# Tuning a minibinder for a DUF5659 domain-containing protein

The target is a DUF5659 domain-containing protein.

Target sequence: MTKKLSKNQLPKNKNATSDNGFLSTYDLGVSASLITAGFELFSLDRTNPRKIKFSFYLGAGIEKVVNDYWANKLEIKARAFFDNIKMLKNRIYSN

Starting binder: NDDRLSEEQLDELEEALVEFFEIMLTDFADPEGIYDALDEVTPGYSPSVRERIDEFVLQGFRNAVVPRSREEKYRIFRELWRRLRRRLRRQ

Here is the predicted structure of the unmutated complex.
């Protein structure tokens, strides 16, 4: 017996999808939030420079972080979040 | 033709791109938001013109993150714009 909601009951997150064992998003704020909460970034897809795609290894609680971010309920360390925003931008453009 | 812009269009584009570059230099600049705003100021531009402007904007982001003085960043921005303007100018 599965404990998870059906796919049609999953919250619809802006620019976030789960596929191939990863959670993907185009949102810089969501991505920095996930890093700050301790989730591991798998890849940055720069193929389309207008829409950088961030992919994260799945892990317990990852969807809750994303949902809490969009619901404006997420509590994370503010300085770490700011530093992770800056780090992500440097990883996108410093090559 | 469609692959060129009038002097008036070039002046308006320059004003917008300067403003976008100033935003790119901030820590919280959202790259997707810059491209969305660019789309709003370039209605009806041909795909060829849009591609050239997109390449300029990408170079703006690359310039913004390099550790150099603000004065040097503006000088590089102005040189890149001068080259783009020549390519987009009629005649």
């Amino acid at each position: 017996m599965t404990k998870k909601l059906s796919k049609n009951q999953l919250p619809k997150n802006k620019n976030a999808t789960s596929d191939n064992g990863f959670l993907s998003t185009y949102d810089l704020g969501v991505s920095a939030s996930l890093i700050t909460a301790g989730f591991e970034l798998f890849s940055l897809d720069r193929t389309n420079p207008r829409k950088i795609k961030f992919s994260f290894y799945l892990g317990a609680g990852i969807e809750k972080v994303v949902n809490d971010y969009w619901a404006n309920k997420l509590e994370i360390k503010a300085r770490a979040f700011f530093d992770n925003i800056k780090m992500l931008k440097n990883r996108i453009y410093s090559n | 033709n469609d692959d060129r812009l009038s002097e008036e269009q070039l002046d308006e584009l320059e004003e917008a791109l300067v403003e976008f570059f100033e935003i790119m230099l901030t820590d919280f600049a959202d790259p997707e938001g810059i491209y969305d705003a660019l789309d709003e100021v370039t209605p009806g531009y041909s795909p060829s013109v849009r591609e050239r402007i997109d390449e300029f904007v990408l170079q703006g982001f690359r310039n913004a993150v390099v550790p150099r003085s603000r004065e040097e960043k503006y000088r590089i921005f102005r040189e890149l714009w001068r080259r783009l303007r020549r390519r987009l100018r009629r005649q």

All structures and binding outcomes here come from computed models of the interface, not from measurements.

## 1. D54S

Problem: What does D54S, in the binder's helix 3, do to predicted binding?

Solution: The mutant is a far poorer predicted binder, so the start remains the working design. Binder D54 forms a salt bridge with target R50, and with serine no reliable complex emerges. A short, neutral side chain probably cannot replace the charge pair.

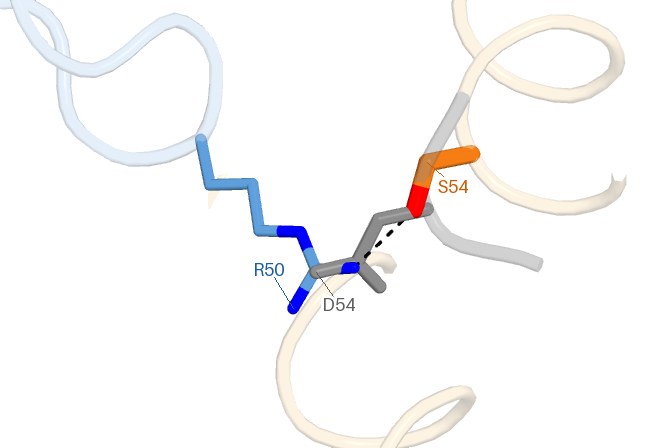
D54S beside target R50, with the old side chain gray, the new one orange and target residues blue. These views use one predicted model apiece and draw its polar contacts as dashes; a bond that most other predictions lack is treated as absent in the text.

## 2. L38A

Problem: How does the binder fare with L38A in helix 2?

Solution: It underperforms badly in silico. Binder L38 only grazes target R50, yet the alanine mutant cannot be placed on the target with confidence. So slight a contact does not explain the loss.

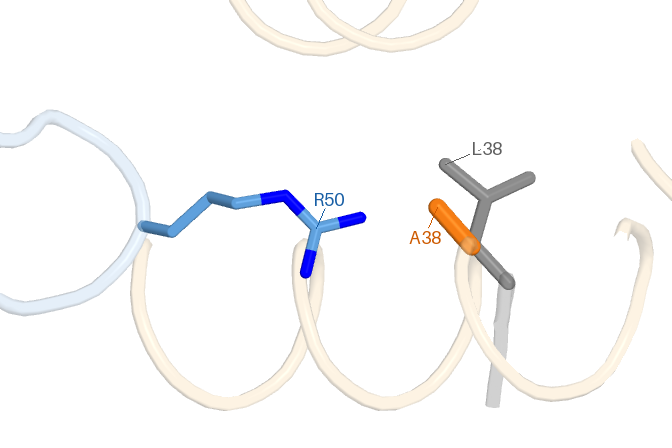
L38A near target R50, overlaid on the working design's pose.

## 3. A29Y

Problem: What follows from A29Y, in the binder loop before helix 2?

Solution: It is predicted to boost binding greatly, and the mutant becomes the working design. Tyrosine keeps alanine's backbone hydrogen bond to target K89 and also rests against that lysine, as binder P31 now does. Two links disappear: binder T26's backbone hydrogen bond to K89 and binder E32's salt bridge to target K51. Packing along the lysine's long hydrocarbon stem plausibly outweighs both.

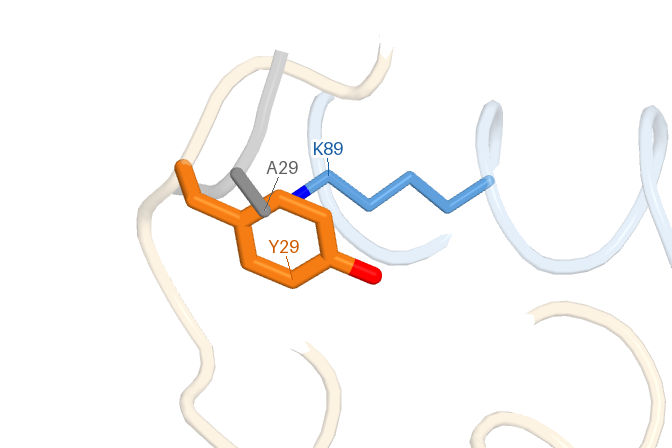
A29Y with target K89.

## 4. D54W

Problem: How does a large aromatic ring, D54W, suit helix 3?

Solution: Predicted binding diminishes sharply, and aspartate stays. The salt bridge to target R50 goes, and the binder's placement becomes uncertain. With serine and tryptophan both failing, lost charge is a likelier cause than size.

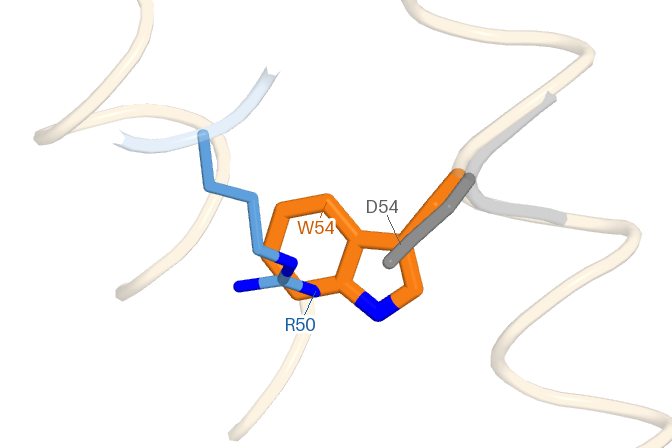
D54W and target R50, overlaid on the working design's pose.

## 5. Y35D

Problem: What happens when Y35D adds an acid to helix 2?

Solution: The result is a much poorer predicted binder and is set aside. Binder Y35 lies against target R50, whereas aspartate yields no dependable complex. This suggests that the arginine needs a broad packing surface here more than another negative charge.

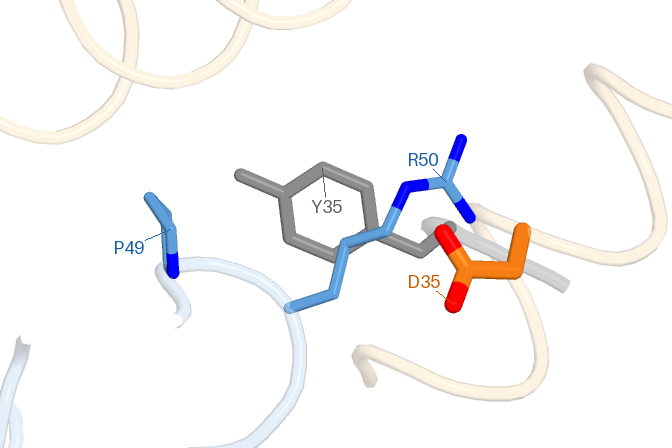
Y35D with target P49 and R50, overlaid on the working design's pose.

## 6. P31F and D54E

Problem: What comes of pairing P31F in helix 2 with D54E in helix 3?

Solution: The pair underperforms severely in silico, and neither substitution is kept. Binder P31 contacts target K89 and Y93, and D54 pairs with target R50, but the mutant has no trustworthy bound arrangement. The bulkier ring, the longer acid or both could be responsible.

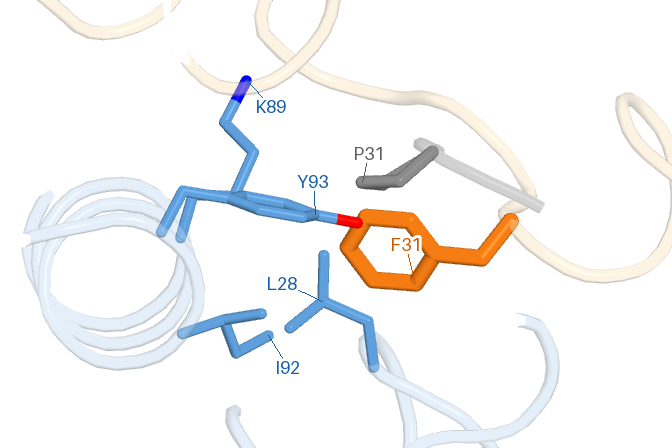
P31F among target L28, K89, I92 and Y93.

## 7. L38W

Problem: What if L38W enlarges this helix 2 side chain?

Solution: It is predicted to diminish binding greatly, so leucine stays. A faint contact with target R50 gives way to an uncertain complex. Since shrinking and enlarging both fail, leucine may be sized to support the binder's own helix packing.

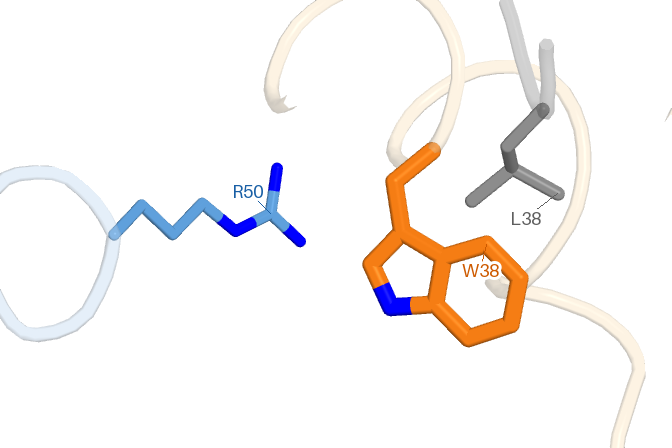
L38W beside target R50.

## 8. F28L and R62K

Problem: How do F28L in the loop and R62K in helix 3 perform together?

Solution: The mutant outperforms the working design in silico and replaces it. Binder position 28 still touches target F82, and position 62 still touches target Y93. Each keeps its character, hydrophobic or positive, in a smaller side chain. These unchanged contacts do not explain the gain, and neither substitution can be credited alone.

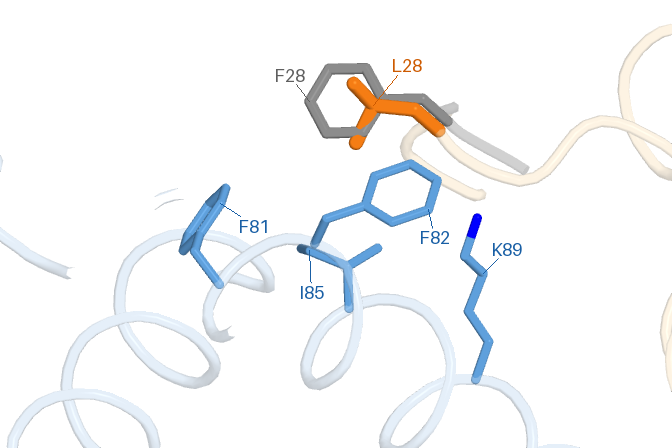
F28L with target F81, F82, I85 and K89.

## 9. E32Q

Problem: What is the effect of neutralizing a helix 2 acid with E32Q?

Solution: This gives a better predicted binder, and Q32 is carried forward. Binder E32 has no stable target partner in the working design, and glutamine only brushes target R50. Removing an unpaired charge near the interface may help, though the contacts offer little explanation.

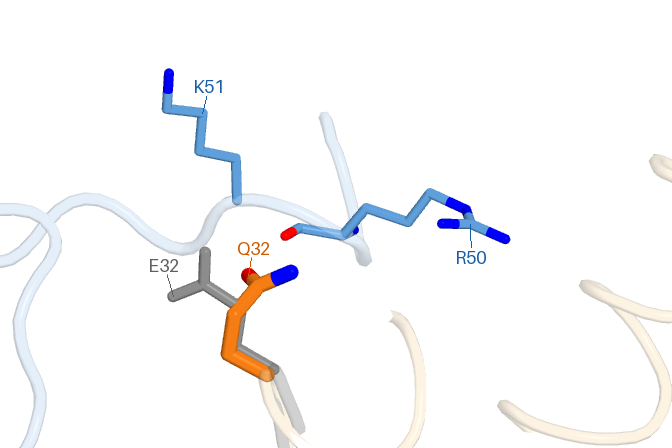
E32Q near target R50 and K51.

## 10. L28F and D39P

Problem: What results from L28F in the loop together with D39P in helix 2?

Solution: Predicted binding diminishes steeply, and both are dropped. Binder L28 nestles against target F82 and I85, and D39 forms a salt bridge with target R50, while the mutant lacks a convincing placement. Proline is the likelier culprit, since it removes the charge and can disrupt a helix, but this pairing does not isolate it.

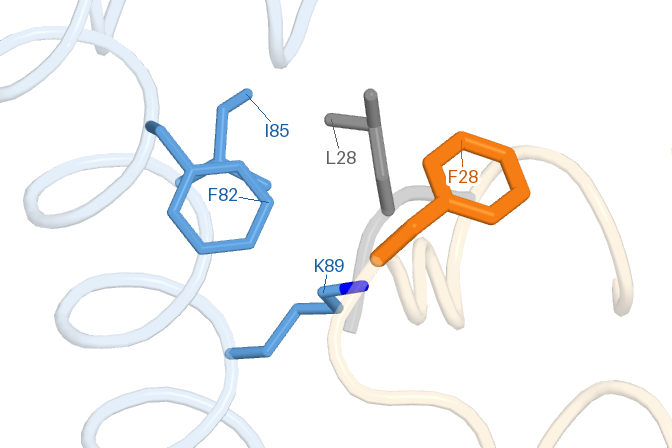
L28F with target F82, I85 and K89, overlaid on the working design's pose.

## 11. D27L and Y29F

Problem: How does a more hydrophobic loop, with D27L and Y29F, fare?

Solution: It underperforms heavily in silico and is not kept. Both positions retain their backbone hydrogen bonds to target K89. Binder F29 adds contact with target Y93, but L27 holds target F82 without K86.

Nearby, binder L28 loses its packing against target F82, binder D30 against target L28, and binder P31 against target K89. The binder's own R50 also comes close to the like-charged target R50. The loop seems to sit less snugly, through either substitution or both.

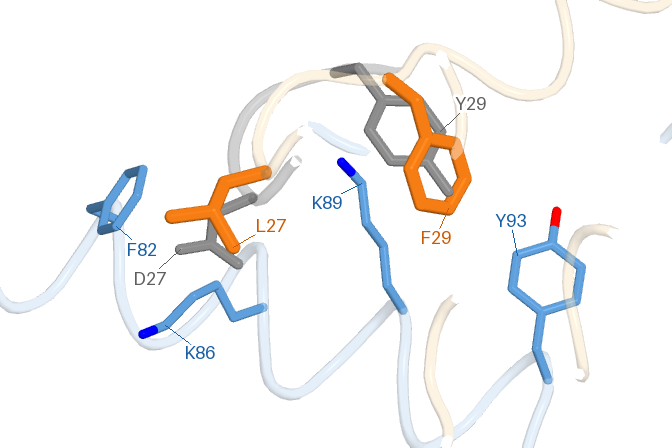
D27L and Y29F with target F82, K86, K89 and Y93.

## 12. L38A

Problem: What does L38A do in helix 2 of the current working design?

Solution: It again makes a far poorer predicted binder. Leucine's marginal contact with target R50 is replaced by no credible complex. The need for L38 apparently persists despite the substitutions adopted since.

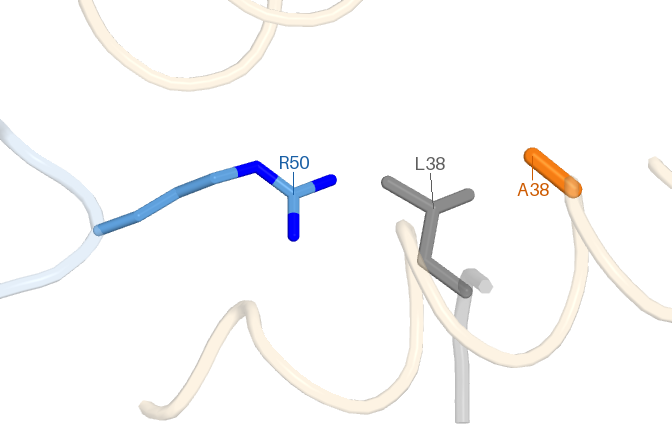
L38A and target R50, overlaid on the working design's pose.

## 13. K62E

Problem: What happens when K62E reverses a charge in helix 3?

Solution: The reversal is predicted to diminish binding severely, so lysine remains. Binder K62 leans on target Y93, and with glutamate the binding mode is unresolved. A long, positive side chain, whether lysine or arginine, may suit the aromatic ring better.

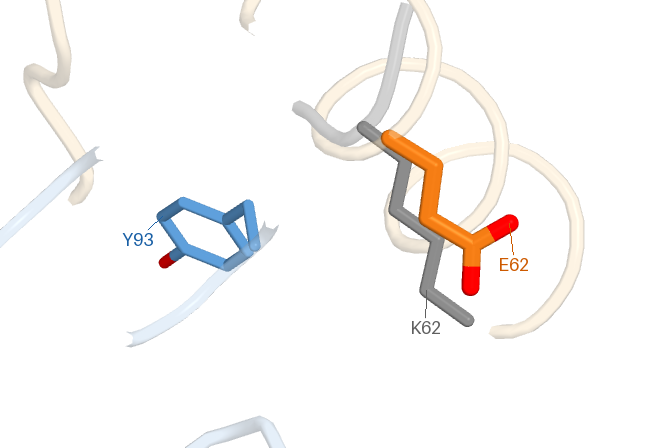
K62E beside target Y93, overlaid on the working design's pose.

## 14. D39N

Problem: How does trading acid for amide, D39N, play out in helix 2?

Solution: The mutant underperforms by a wide margin in silico and is discarded. The salt bridge to target R50 becomes a hydrogen bond. Asparagine is nearly the same shape as aspartate, which points to charge as the important feature.

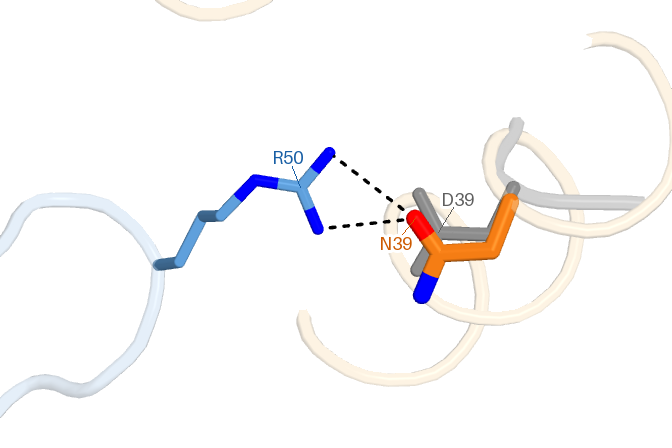
D39N with target R50.

## 15. D27M

Problem: What does the flexible, nonpolar side chain of D27M do in the loop?

Solution: It yields a much poorer predicted binder, and D27 stays. Methionine keeps the backbone hydrogen bond to target K89 but settles against that lysine instead of target F82 and K86. Binder D30 also loses touch with target L28. The longer side chain may not fit where aspartate sits.

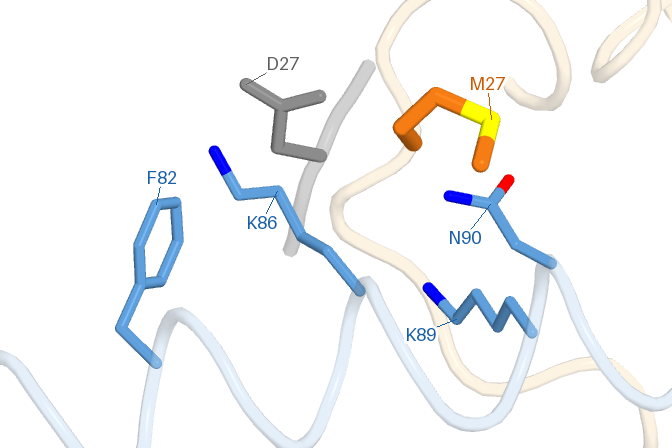
D27M among target F82, K86, K89 and N90.

## 16. D27S

Problem: What about a small polar residue at that loop position, D27S?

Solution: This is a poorer predicted binder and is not adopted, though the loss is milder than with methionine. Serine preserves the contacts with target F82 and K86 and the backbone hydrogen bond to K89. What it probably lacks is aspartate's attraction to those two lysines.

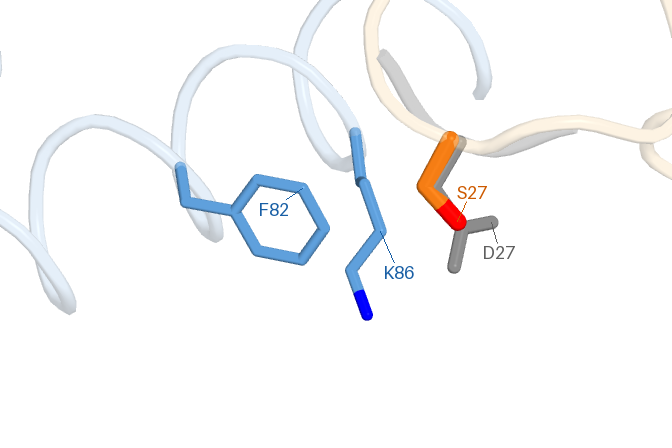
D27S with target F82 and K86.

## 17. D27K

Problem: How does the loop respond to a positive charge, D27K?

Solution: Predicted binding diminishes drastically, and the working design stands. Aspartate sits against target F82 and K86 and bonds through the backbone to K89, whereas the lysine mutant finds no reliable position. Repulsion from the target's lysines and extra length are both plausible causes.

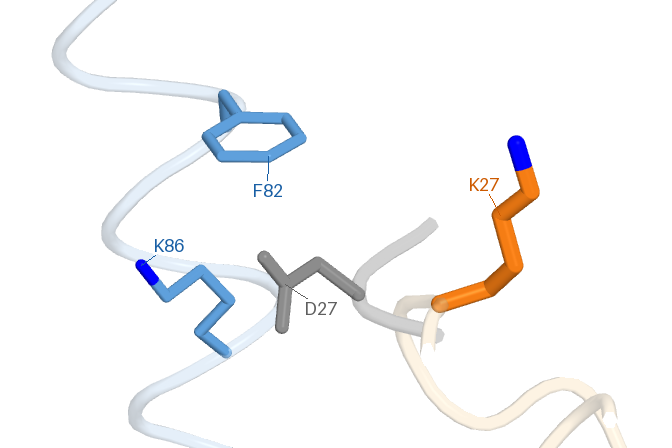
D27K with target F82 and K86, overlaid on the working design's pose.

## 18. P31W

Problem: What follows when P31W puts a large ring early in helix 2?

Solution: The mutant underperforms markedly in silico, so proline stays. Tryptophan exchanges proline's contacts with target K89 and Y93 for target L28, I52, F54 and I92. Meanwhile binder D30 parts from target L28, and binder L58 from target P49. Reaching this hydrophobic patch seems to unseat other parts of the interface.

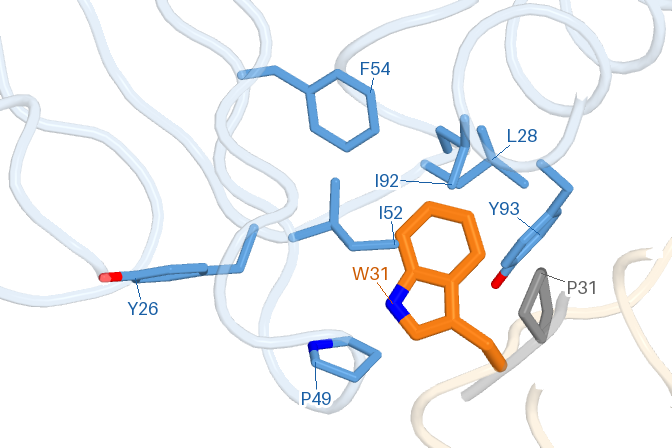
P31W among target Y26, L28, P49, I52, F54, I92 and Y93.

## 19. K62W

Problem: How does an aromatic residue, K62W, do in helix 3?

Solution: It is predicted to diminish binding greatly and is not retained. Lysine lies along target Y93, but tryptophan leaves the complex in doubt. Like glutamate, it removes the positive charge, and its bulk may also crowd the site.

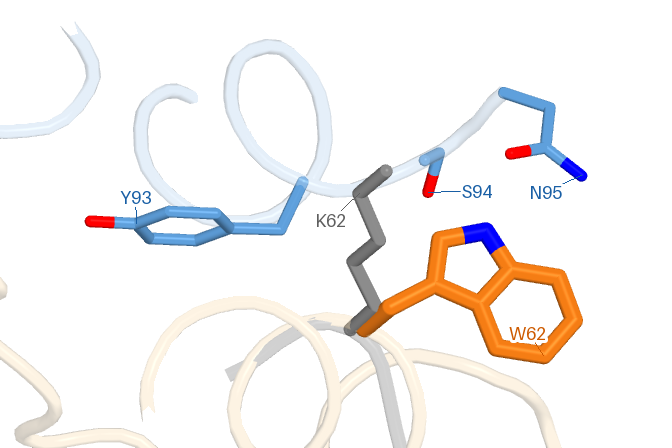
K62W with target Y93, S94 and N95, overlaid on the working design's pose.

## What the target wants from a binder

The best design is mutant 9, which carries F28L, A29Y, E32Q and R62K. It is a far better predicted binder than the start, with a confidently modelled interface.

Final binder: NDDRLSEEQLDELEEALVEFFEIMLTDLYDPQGIYDALDEVTPGYSPSVRERIDEFVLQGFKNAVVPRSREEKYRIFRELWRRLRRRLRRQ

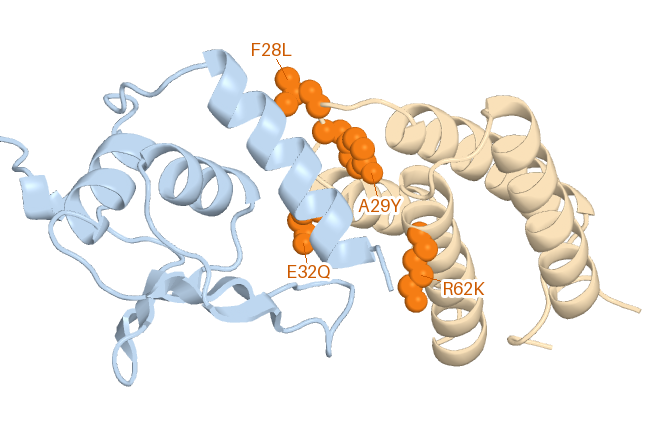
The final complex, with the target pale blue, the binder pale orange and side chains that differ from the start as orange spheres.

Around target R50, the predictions favor negative charges at binder D39 and D54, with the Y35 ring against target P49 and R50. Nearby they prefer leucine at binder position 38 to alanine or tryptophan, and glutamine at 32 to glutamate.

Along the target helix from F82 to K89, they favor a short acid at binder position 27, a hydrophobic residue such as leucine at 28, and tyrosine at 29. Backbone hydrogen bonds hold target K89, while binder D30 rests on target L28. Target Y93 is surrounded by the binder's compact P31, hydrophobic L58, F61 and V65, and positive K62.

The predictions argue against neutralizing either acid that pairs with target R50, replacing binder Y35 with an acid, lengthening the side chain at 27, adding bulk at 31, or putting an acid or a large ring at 62.